Client: Here is my target, the GMP phosphodiesterase delta subunit domain-containing protein from Heterotrichida: MQQSITPETVLGFTEACNDFLCSLSDNIYDIRFGSFRIRDIENNRCLFEIERDFEEATEDTRLIQYSFPPEFLLLRSLGTSIHFSVGSLPASNFRMIERHYFRQNLLQSYDFTIDFMMPNSVNSHEFIYDLPALPKDMVIDMVGNPYETKSDSFFFVEDKLIMHVRAEYDYTGN

And my starting minibinder, 78 residues long: VKETLDFDDGSQVSFDFDLEKLAEEFTEEEFVEMLRKLRRNLRRRFRDLSPEDRERIRRALRYLRREFRRELRRAARR

Here is the predicted structure of the unmutated complex.
Amino acid sequence: MQQSITPETVLGFTEACNDFLCSLSDNIYDIRFGSFRIRDIENNRCLFEIERDFEEATEDTRLIQYSFPPEFLLLRSLGTSIHFSVGSLPASNFRMIERHYFRQNLLQSYDFTIDFMMPNSVNSHEFIYDLPALPKDMVIDMVGNPYETKSDSFFFVEDKLIMHVRAEYDYTGN
Amino acid sequence: VKETLDFDDGSQVSFDFDLEKLAEEFTEEEFVEMLRKLRRNLRRRFRDLSPEDRERIRRALRYLRREFRRELRRAARR
């Protein structure tokens, strides 16, 4: 049975996925992520930075655990700069839909598009993440329950799902 | 403030809280509730904690609470 996952499909989800909706082989464009940097837009301070090579994804690398200090949840906007490479096929309408949840609550949905990416290219792009204003009791719960905050990042080319990254978040600074 | 716990089985957990920033947004009661939830989560996540490990957790959280209260008093004097 062929699964037909479209942007409209994932925009209707009400909780984080329990499994991946595509296989590693669906990434026919060989898109690979490299270094990335997160800054607080309000004061232009670098909050997180990692330098890495462009790596082929594995089952282990597409489920990620992040750890941030609890004050991270108090920020207004983040600028996330990421380097990525494109394989030999051109990619049109590269779209990332990223949804964040705490338990059964959708916290925020992000939807970014890059119209066209040249084959055999290295790209750098900054995505602006406007953070939701969370109730204090939810922030308290999120800090007190590491890895119960989750995200799905769905990547589409021409409305076809090619990559799915899942993440879990610890907000204790571990 | 950074606090690290080393459990008997060799596993490690750490906390890194900017208490000055947190004190701007939370009361002591709210911070204590945050710590209470975190303690419950740690005991659930680390199923076979020794009595010594449980005491390490309790001591670390008491320390964090004392440091938060100190930060609240510092803010009040400014």

Where do they meet?

Consultant: The binder's second strand pairs with the target's tail, Thr172 to Asn174. Its first two helices and nearby loops cover target Pro70, Glu71, Leu74 and the stretch from Lys136 to Pro146. All structures and binding changes here are computed, not measured at the bench. Each design is compared with the incumbent, the best so far.

Client: Do Asp16→Asn and Glu30→Asp make the binder less effective?

Consultant: No, more effective, by prediction, so both carry forward. On the strand, Asn16 keeps the backbone hydrogen bond to target Thr172. In the second helix, Asp30 still touches target Ile140 but loses the salt bridge to Lys136 in this model. These contacts don't explain the gain.

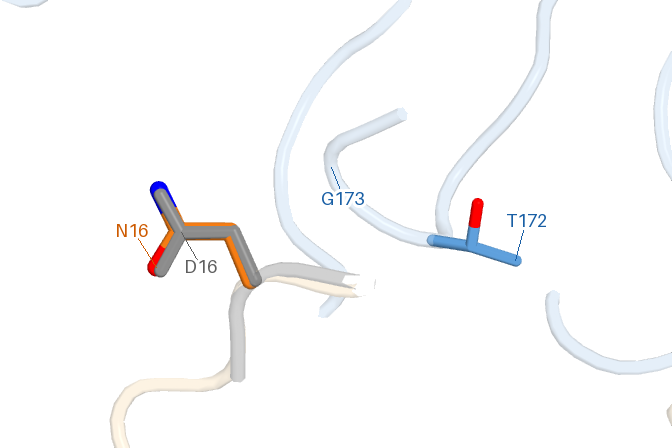
Asp16→Asn beside target Thr172 and Gly173, with the old side chain gray, the new orange and the target blue. Dashes in these pictures mark polar contacts in a single prediction; only those that persist from model to model count as bonds in the text.

Client: Are Leu22→Ile and Glu33→Tyr likely to strengthen binding?

Consultant: No, they probably weaken it greatly. First-helix Leu22 rests against target Pro70 and Glu71, and second-helix Glu33 against Ile140; their replacements only graze these. Isoleucine's earlier branching may spoil the fit, though either substitution could be responsible.

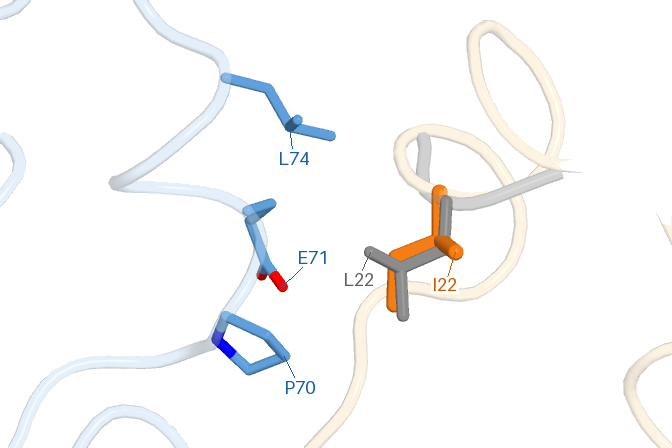
Leu22→Ile with target Pro70, Glu71 and Leu74.

Client: I need something at least as good as the incumbent. Does Glu33→Leu with Leu38→Phe clear that bar?

Consultant: No, it is predicted to fall far short, with no reliable placement on the target. Leu38, in the second helix, normally lies against target Gly144, Pro146 and Thr172. A ring may crowd that spot, but the change facing Ile140 could also matter.

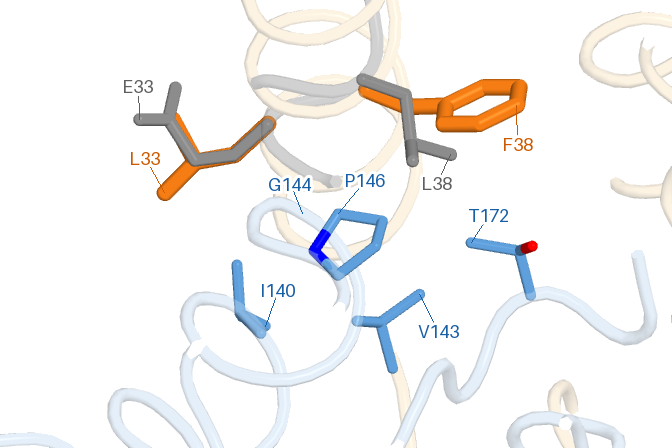
Leu38→Phe and Glu33→Leu with target Ile140, Gly144, Pro146 and Thr172.

Client: Is binding diminished with Asn16→Ser and Arg45→Leu?

Consultant: Yes, sharply in the prediction, and the docking becomes uncertain. Asn16 bonds to target Thr172 through backbone, which serine also has, and second-helix Arg45 only brushes target Pro146 and Tyr147. The old contacts offer little explanation.

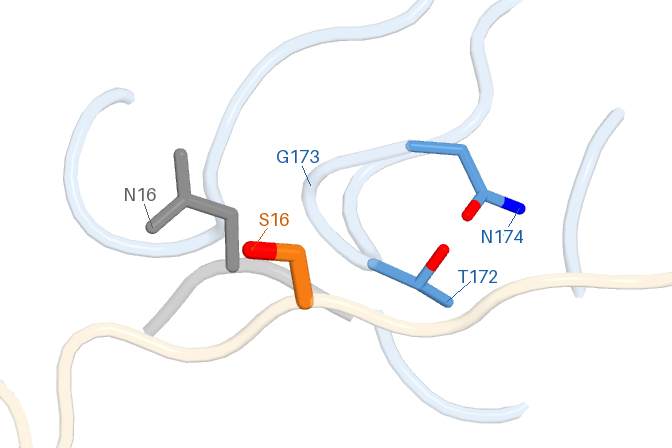
Asn16→Ser with target Thr172, Gly173 and Asn174.

Client: Quick check on Phe17→Tyr and Asp18→Gln: gain, loss or wash?

Consultant: A large predicted loss. Tyr17 keeps the strand's contacts with target Pro70 and Thr172, adding a hydrogen bond to the latter's backbone. Gln18, in the following loop, removes a negative charge near target Glu71. But binder Phe15, Phe26 and Glu33 each lose a contact, suggesting a poorer overall fit.

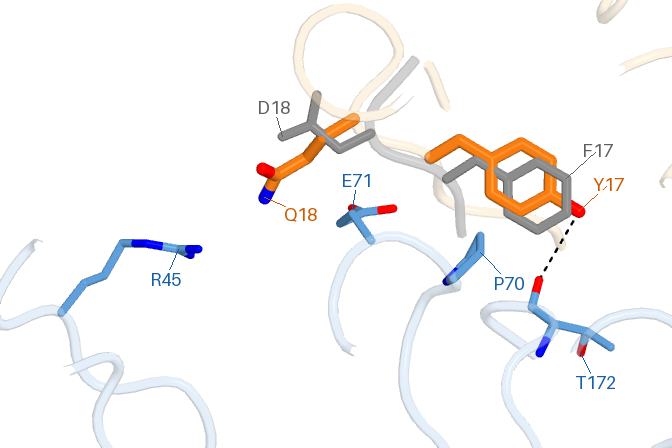
Phe17→Tyr and Asp18→Gln with the target's Arg45, Pro70, Glu71 and Thr172.

Client: Do Ser14→His and Phe26→Ile render the binder less effective?

Consultant: Yes, far less, as modelled. His14 keeps the strand's backbone bond to target Asn174. Phe26, in the loop between the helices, spans target Leu74, Lys136 and Val139, whereas Ile26 scarcely reaches Lys136. Losing that hydrophobic coverage is the likelier cause.

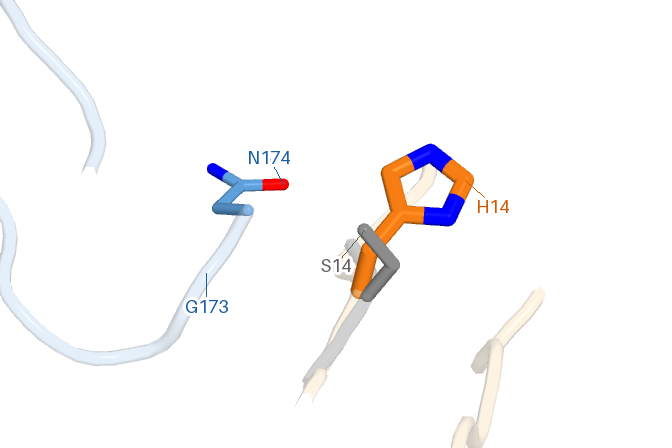
Ser14→His with target Gly173 and Asn174.

Client: Should Phe17→Tyr with Lys37→Arg strengthen binding?

Consultant: No, it probably weakens it severely; no dependable complex emerges. Second-helix Lys37 lies along target Ile140 and Gly144 and forms a salt bridge with Asp141. Arginine preserves the charge with a bulkier tip, but Tyr17, shared with an earlier losing design, is also suspect.

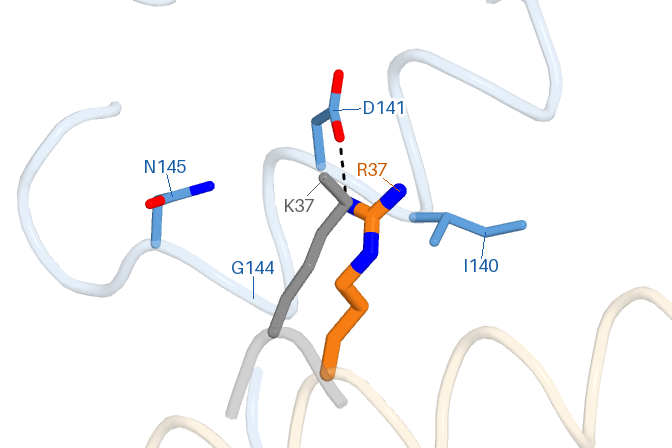
Lys37→Arg with target Ile140, Asp141, Gly144 and Asn145.

Client: Does Asn16→Gln with Phe17→Ile at least match the incumbent?

Consultant: No, it is predicted to fall well below, and its position is unresolved. Both substitutions sit where the strand meets target Thr172. Isoleucine may be unable to replace the ring bridging that residue and Pro70.

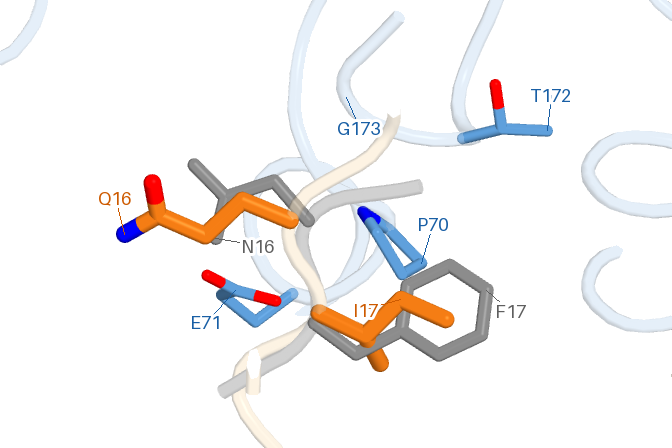
Asn16→Gln and Phe17→Ile, overlaid on the earlier design's pose, with target Pro70, Glu71, Thr172 and Gly173.

Client: Is binding diminished by Ser14→Thr and Glu25→Val?

Consultant: No, predicted binding is enhanced, making this the incumbent. Thr14 keeps the backbone bond to target Asn174, and threonine generally suits strands. First-helix Val25 retains the contact with target Leu74 and the backbone bond to Lys136, and now also nestles against that lysine. Binder Leu38 additionally reaches target Val143. Snugger nonpolar packing may explain the gain.

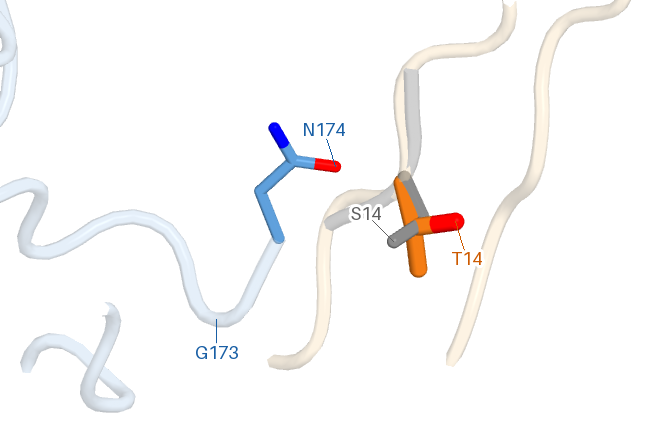
Ser14→Thr with target Gly173 and Asn174.

Client: Phe17→Leu and Leu22→Met: gain, loss or wash?

Consultant: A heavy computed loss. Both still touch target Pro70, but Leu17 lets go of Thr172 and Met22 of Glu71. Binder Phe15 and Leu38 also lose contacts. Hydrophobicity alone seems insufficient here without the matching shape.

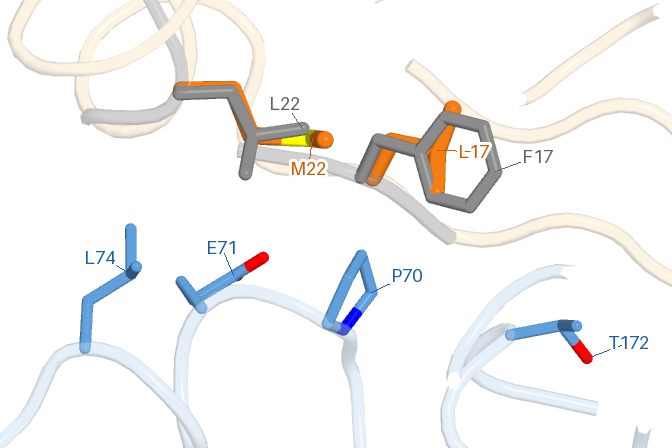
Phe17→Leu and Leu22→Met with target Pro70, Glu71, Leu74 and Thr172.

Client: Do Phe15→Arg and Glu33→Gln make the binder less effective?

Consultant: Yes, much less in the prediction. Arg15 adds hydrogen bonds to target Thr172, which phenylalanine simply leans on, but binder Thr14 and Asn16 lose their backbone bonds to the tail. Gln33 hardly meets target Ile140. The new bonds apparently cannot make up for the lost strand pairing.

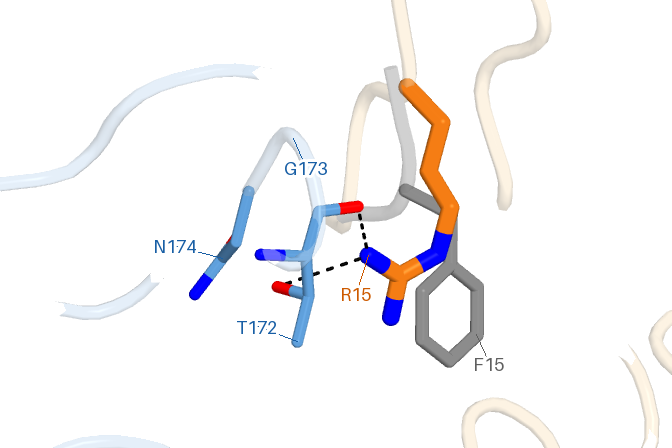
Phe15→Arg with target Thr172, Gly173 and Asn174.

Client: Are Phe17→Val and Asn41→Ile likely to strengthen binding?

Consultant: No, they probably weaken it. Second-helix Ile41 adds target Gly144 to its Pro146 contact. However, the small Val17 keeps only target Pro70, and binder Asn16 switches its backbone bond from Thr172 to Gly173, suggesting the strand slips.

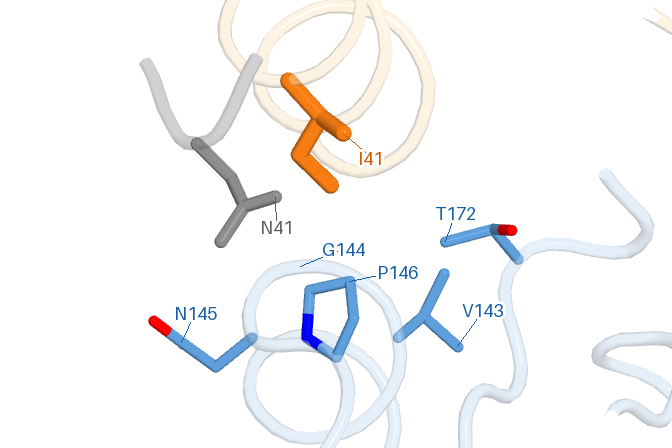
Asn41→Ile with target Val143, Gly144, Asn145, Pro146 and Thr172.

Client: Does the combination of Phe15→Val, Leu22→Gln and Leu38→Met clear the incumbent's bar?

Consultant: No, it is expected to miss widely, with no trustworthy binding arrangement. The original side chains cover target Thr172, Pro70 and Val143. Shrinking one, making another polar and the third more flexible may undo that packing, though blame cannot be apportioned.

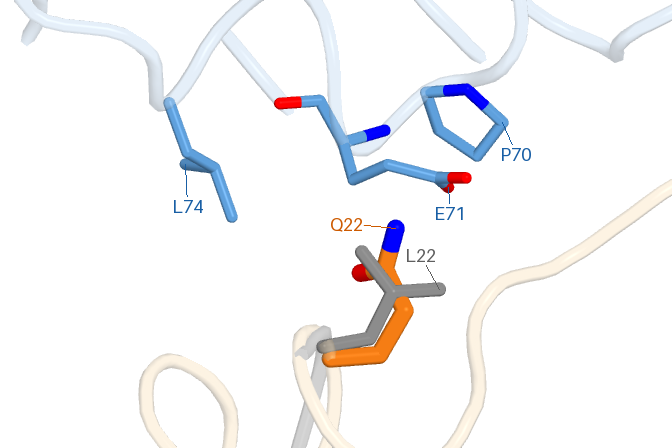
Leu22→Gln, overlaid on the earlier design's pose, with target Pro70, Glu71 and Leu74.

Client: Is binding diminished with Phe15→Asn, Asn41→Tyr and Arg45→Leu?

Consultant: Yes, as modelled. Asn15 nearly loses target Thr172, Tyr41 merely keeps Pro146, and Leu45 gives up arginine's faint contacts. The ring removed from the strand may be the main cost.

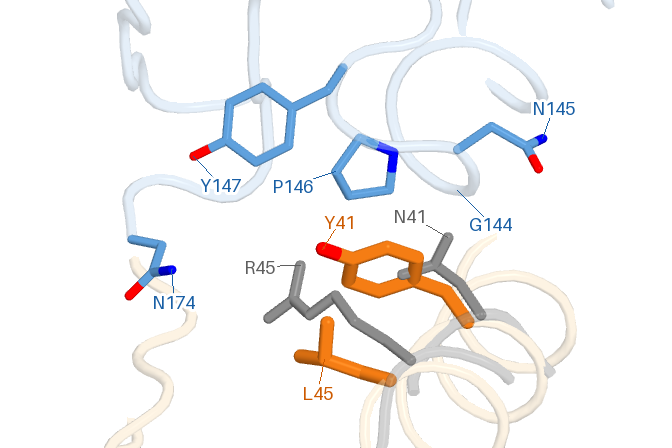
Asn41→Tyr and Arg45→Leu with target Gly144, Asn145, Pro146 and Tyr147.

Client: Asp18→Gly, Asp48→Gly and Ser50→Thr: gain, loss or wash?

Consultant: A predicted gain, and all three join the incumbent. Gly18 keeps the backbone bond to target Glu71 while shedding a like charge, and binder Lys21 now touches that glutamate. Loop positions 48 and 50 have no stable target contact before or after. Reduced repulsion is plausible but unproven: Gln18 also removes the charge, yet loses when paired with Tyr17.

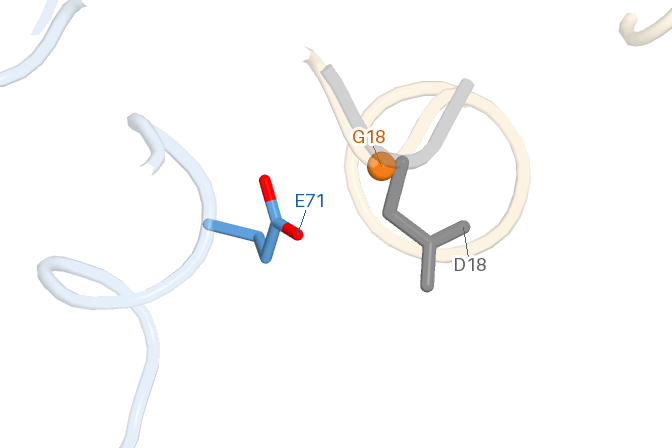
Asp18→Gly beside target Glu71.

Client: Do Thr14→Ile and Phe17→Lys leave the binder less effective?

Consultant: Yes, drastically by prediction, and it cannot be placed with confidence. Isoleucine could still supply the backbone bond to target Asn174. Lysine, though, puts a charge where a ring meets target Pro70 and Thr172, making it the stronger suspect.

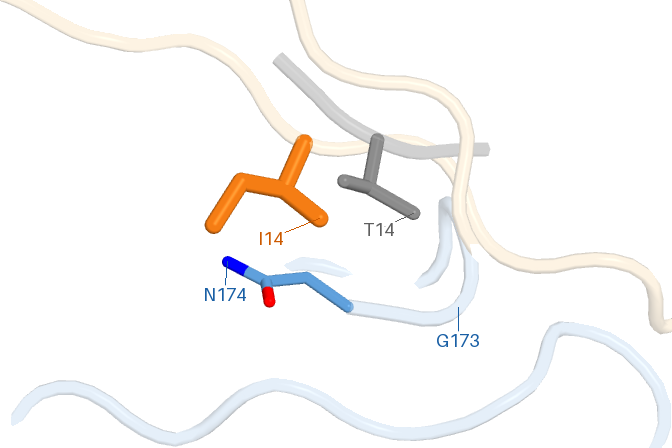
Thr14→Ile with target Gly173 and Asn174.

Client: Are Lys21→Glu, Phe26→Tyr and Leu38→Asn likely to strengthen binding?

Consultant: No, they probably weaken it. First-helix Glu21 brings negative charge beside target Glu71, and Tyr26 loses Ile140. Asn38 hydrogen-bonds to the backbone of target Val143 but no longer packs against it or Thr172. Repulsion and thinner packing may both contribute.

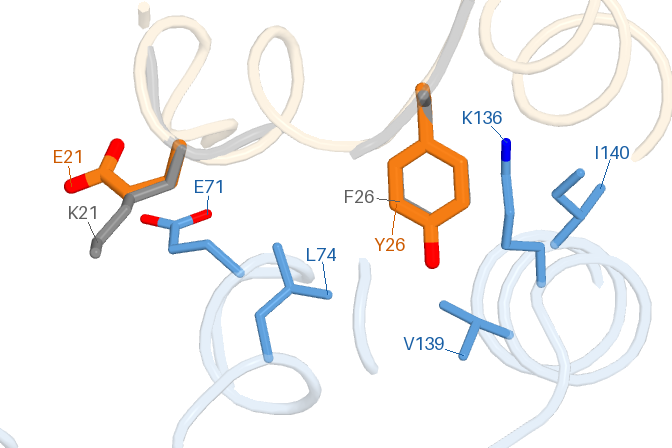
Phe26→Tyr and Lys21→Glu with target Glu71, Leu74, Lys136, Val139 and Ile140.

Client: Which design is best overall?

Consultant: The one carrying Ser14→Thr, Asp16→Asn, Asp18→Gly, Glu25→Val, Glu30→Asp, Asp48→Gly and Ser50→Thr. Its interface is confidently modelled, and its predicted binding is far better than the start's. The sequence is: VKETLDFDDGSQVTFNFGLEKLAEVFTEEDFVEMLRKLRRNLRRRFRGLTPEDRERIRRALRYLRREFRRELRRAARR

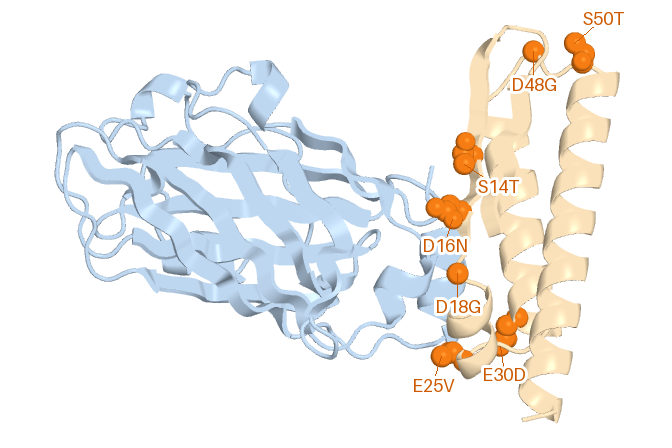
The final complex, target pale blue and binder pale orange, with side chains that differ from the start as orange spheres.

Client: What does this target want from a binder?

Consultant: The predictions favor a strand whose residues 14 and 16 bond through backbone to target Asn174 and Thr172. They favor keeping the binder's hydrophobic shapes: Phe15 on Thr172, Phe17 between Pro70 and Thr172, Leu22 on Pro70, Phe26 across Leu74, Val139 and Ile140, and Leu38 against Val143 and Gly144. Binder Val25 and Met34 fill out that surface, with Glu33 resting on target Ile140.

Around it, the best model pairs binder Lys37 with target Asp141 and binder Asp30 with target Lys136, a bridge that is present in this complex. Binder Gly18 and Lys21 sit beside target Glu71.

The predictions argue against acidic side chains near target Glu71, against reshaping those phenylalanines and leucines, and against trading packing or strand pairing for side-chain hydrogen bonds. Since substitutions always come in groups here, each single-position preference remains an inference.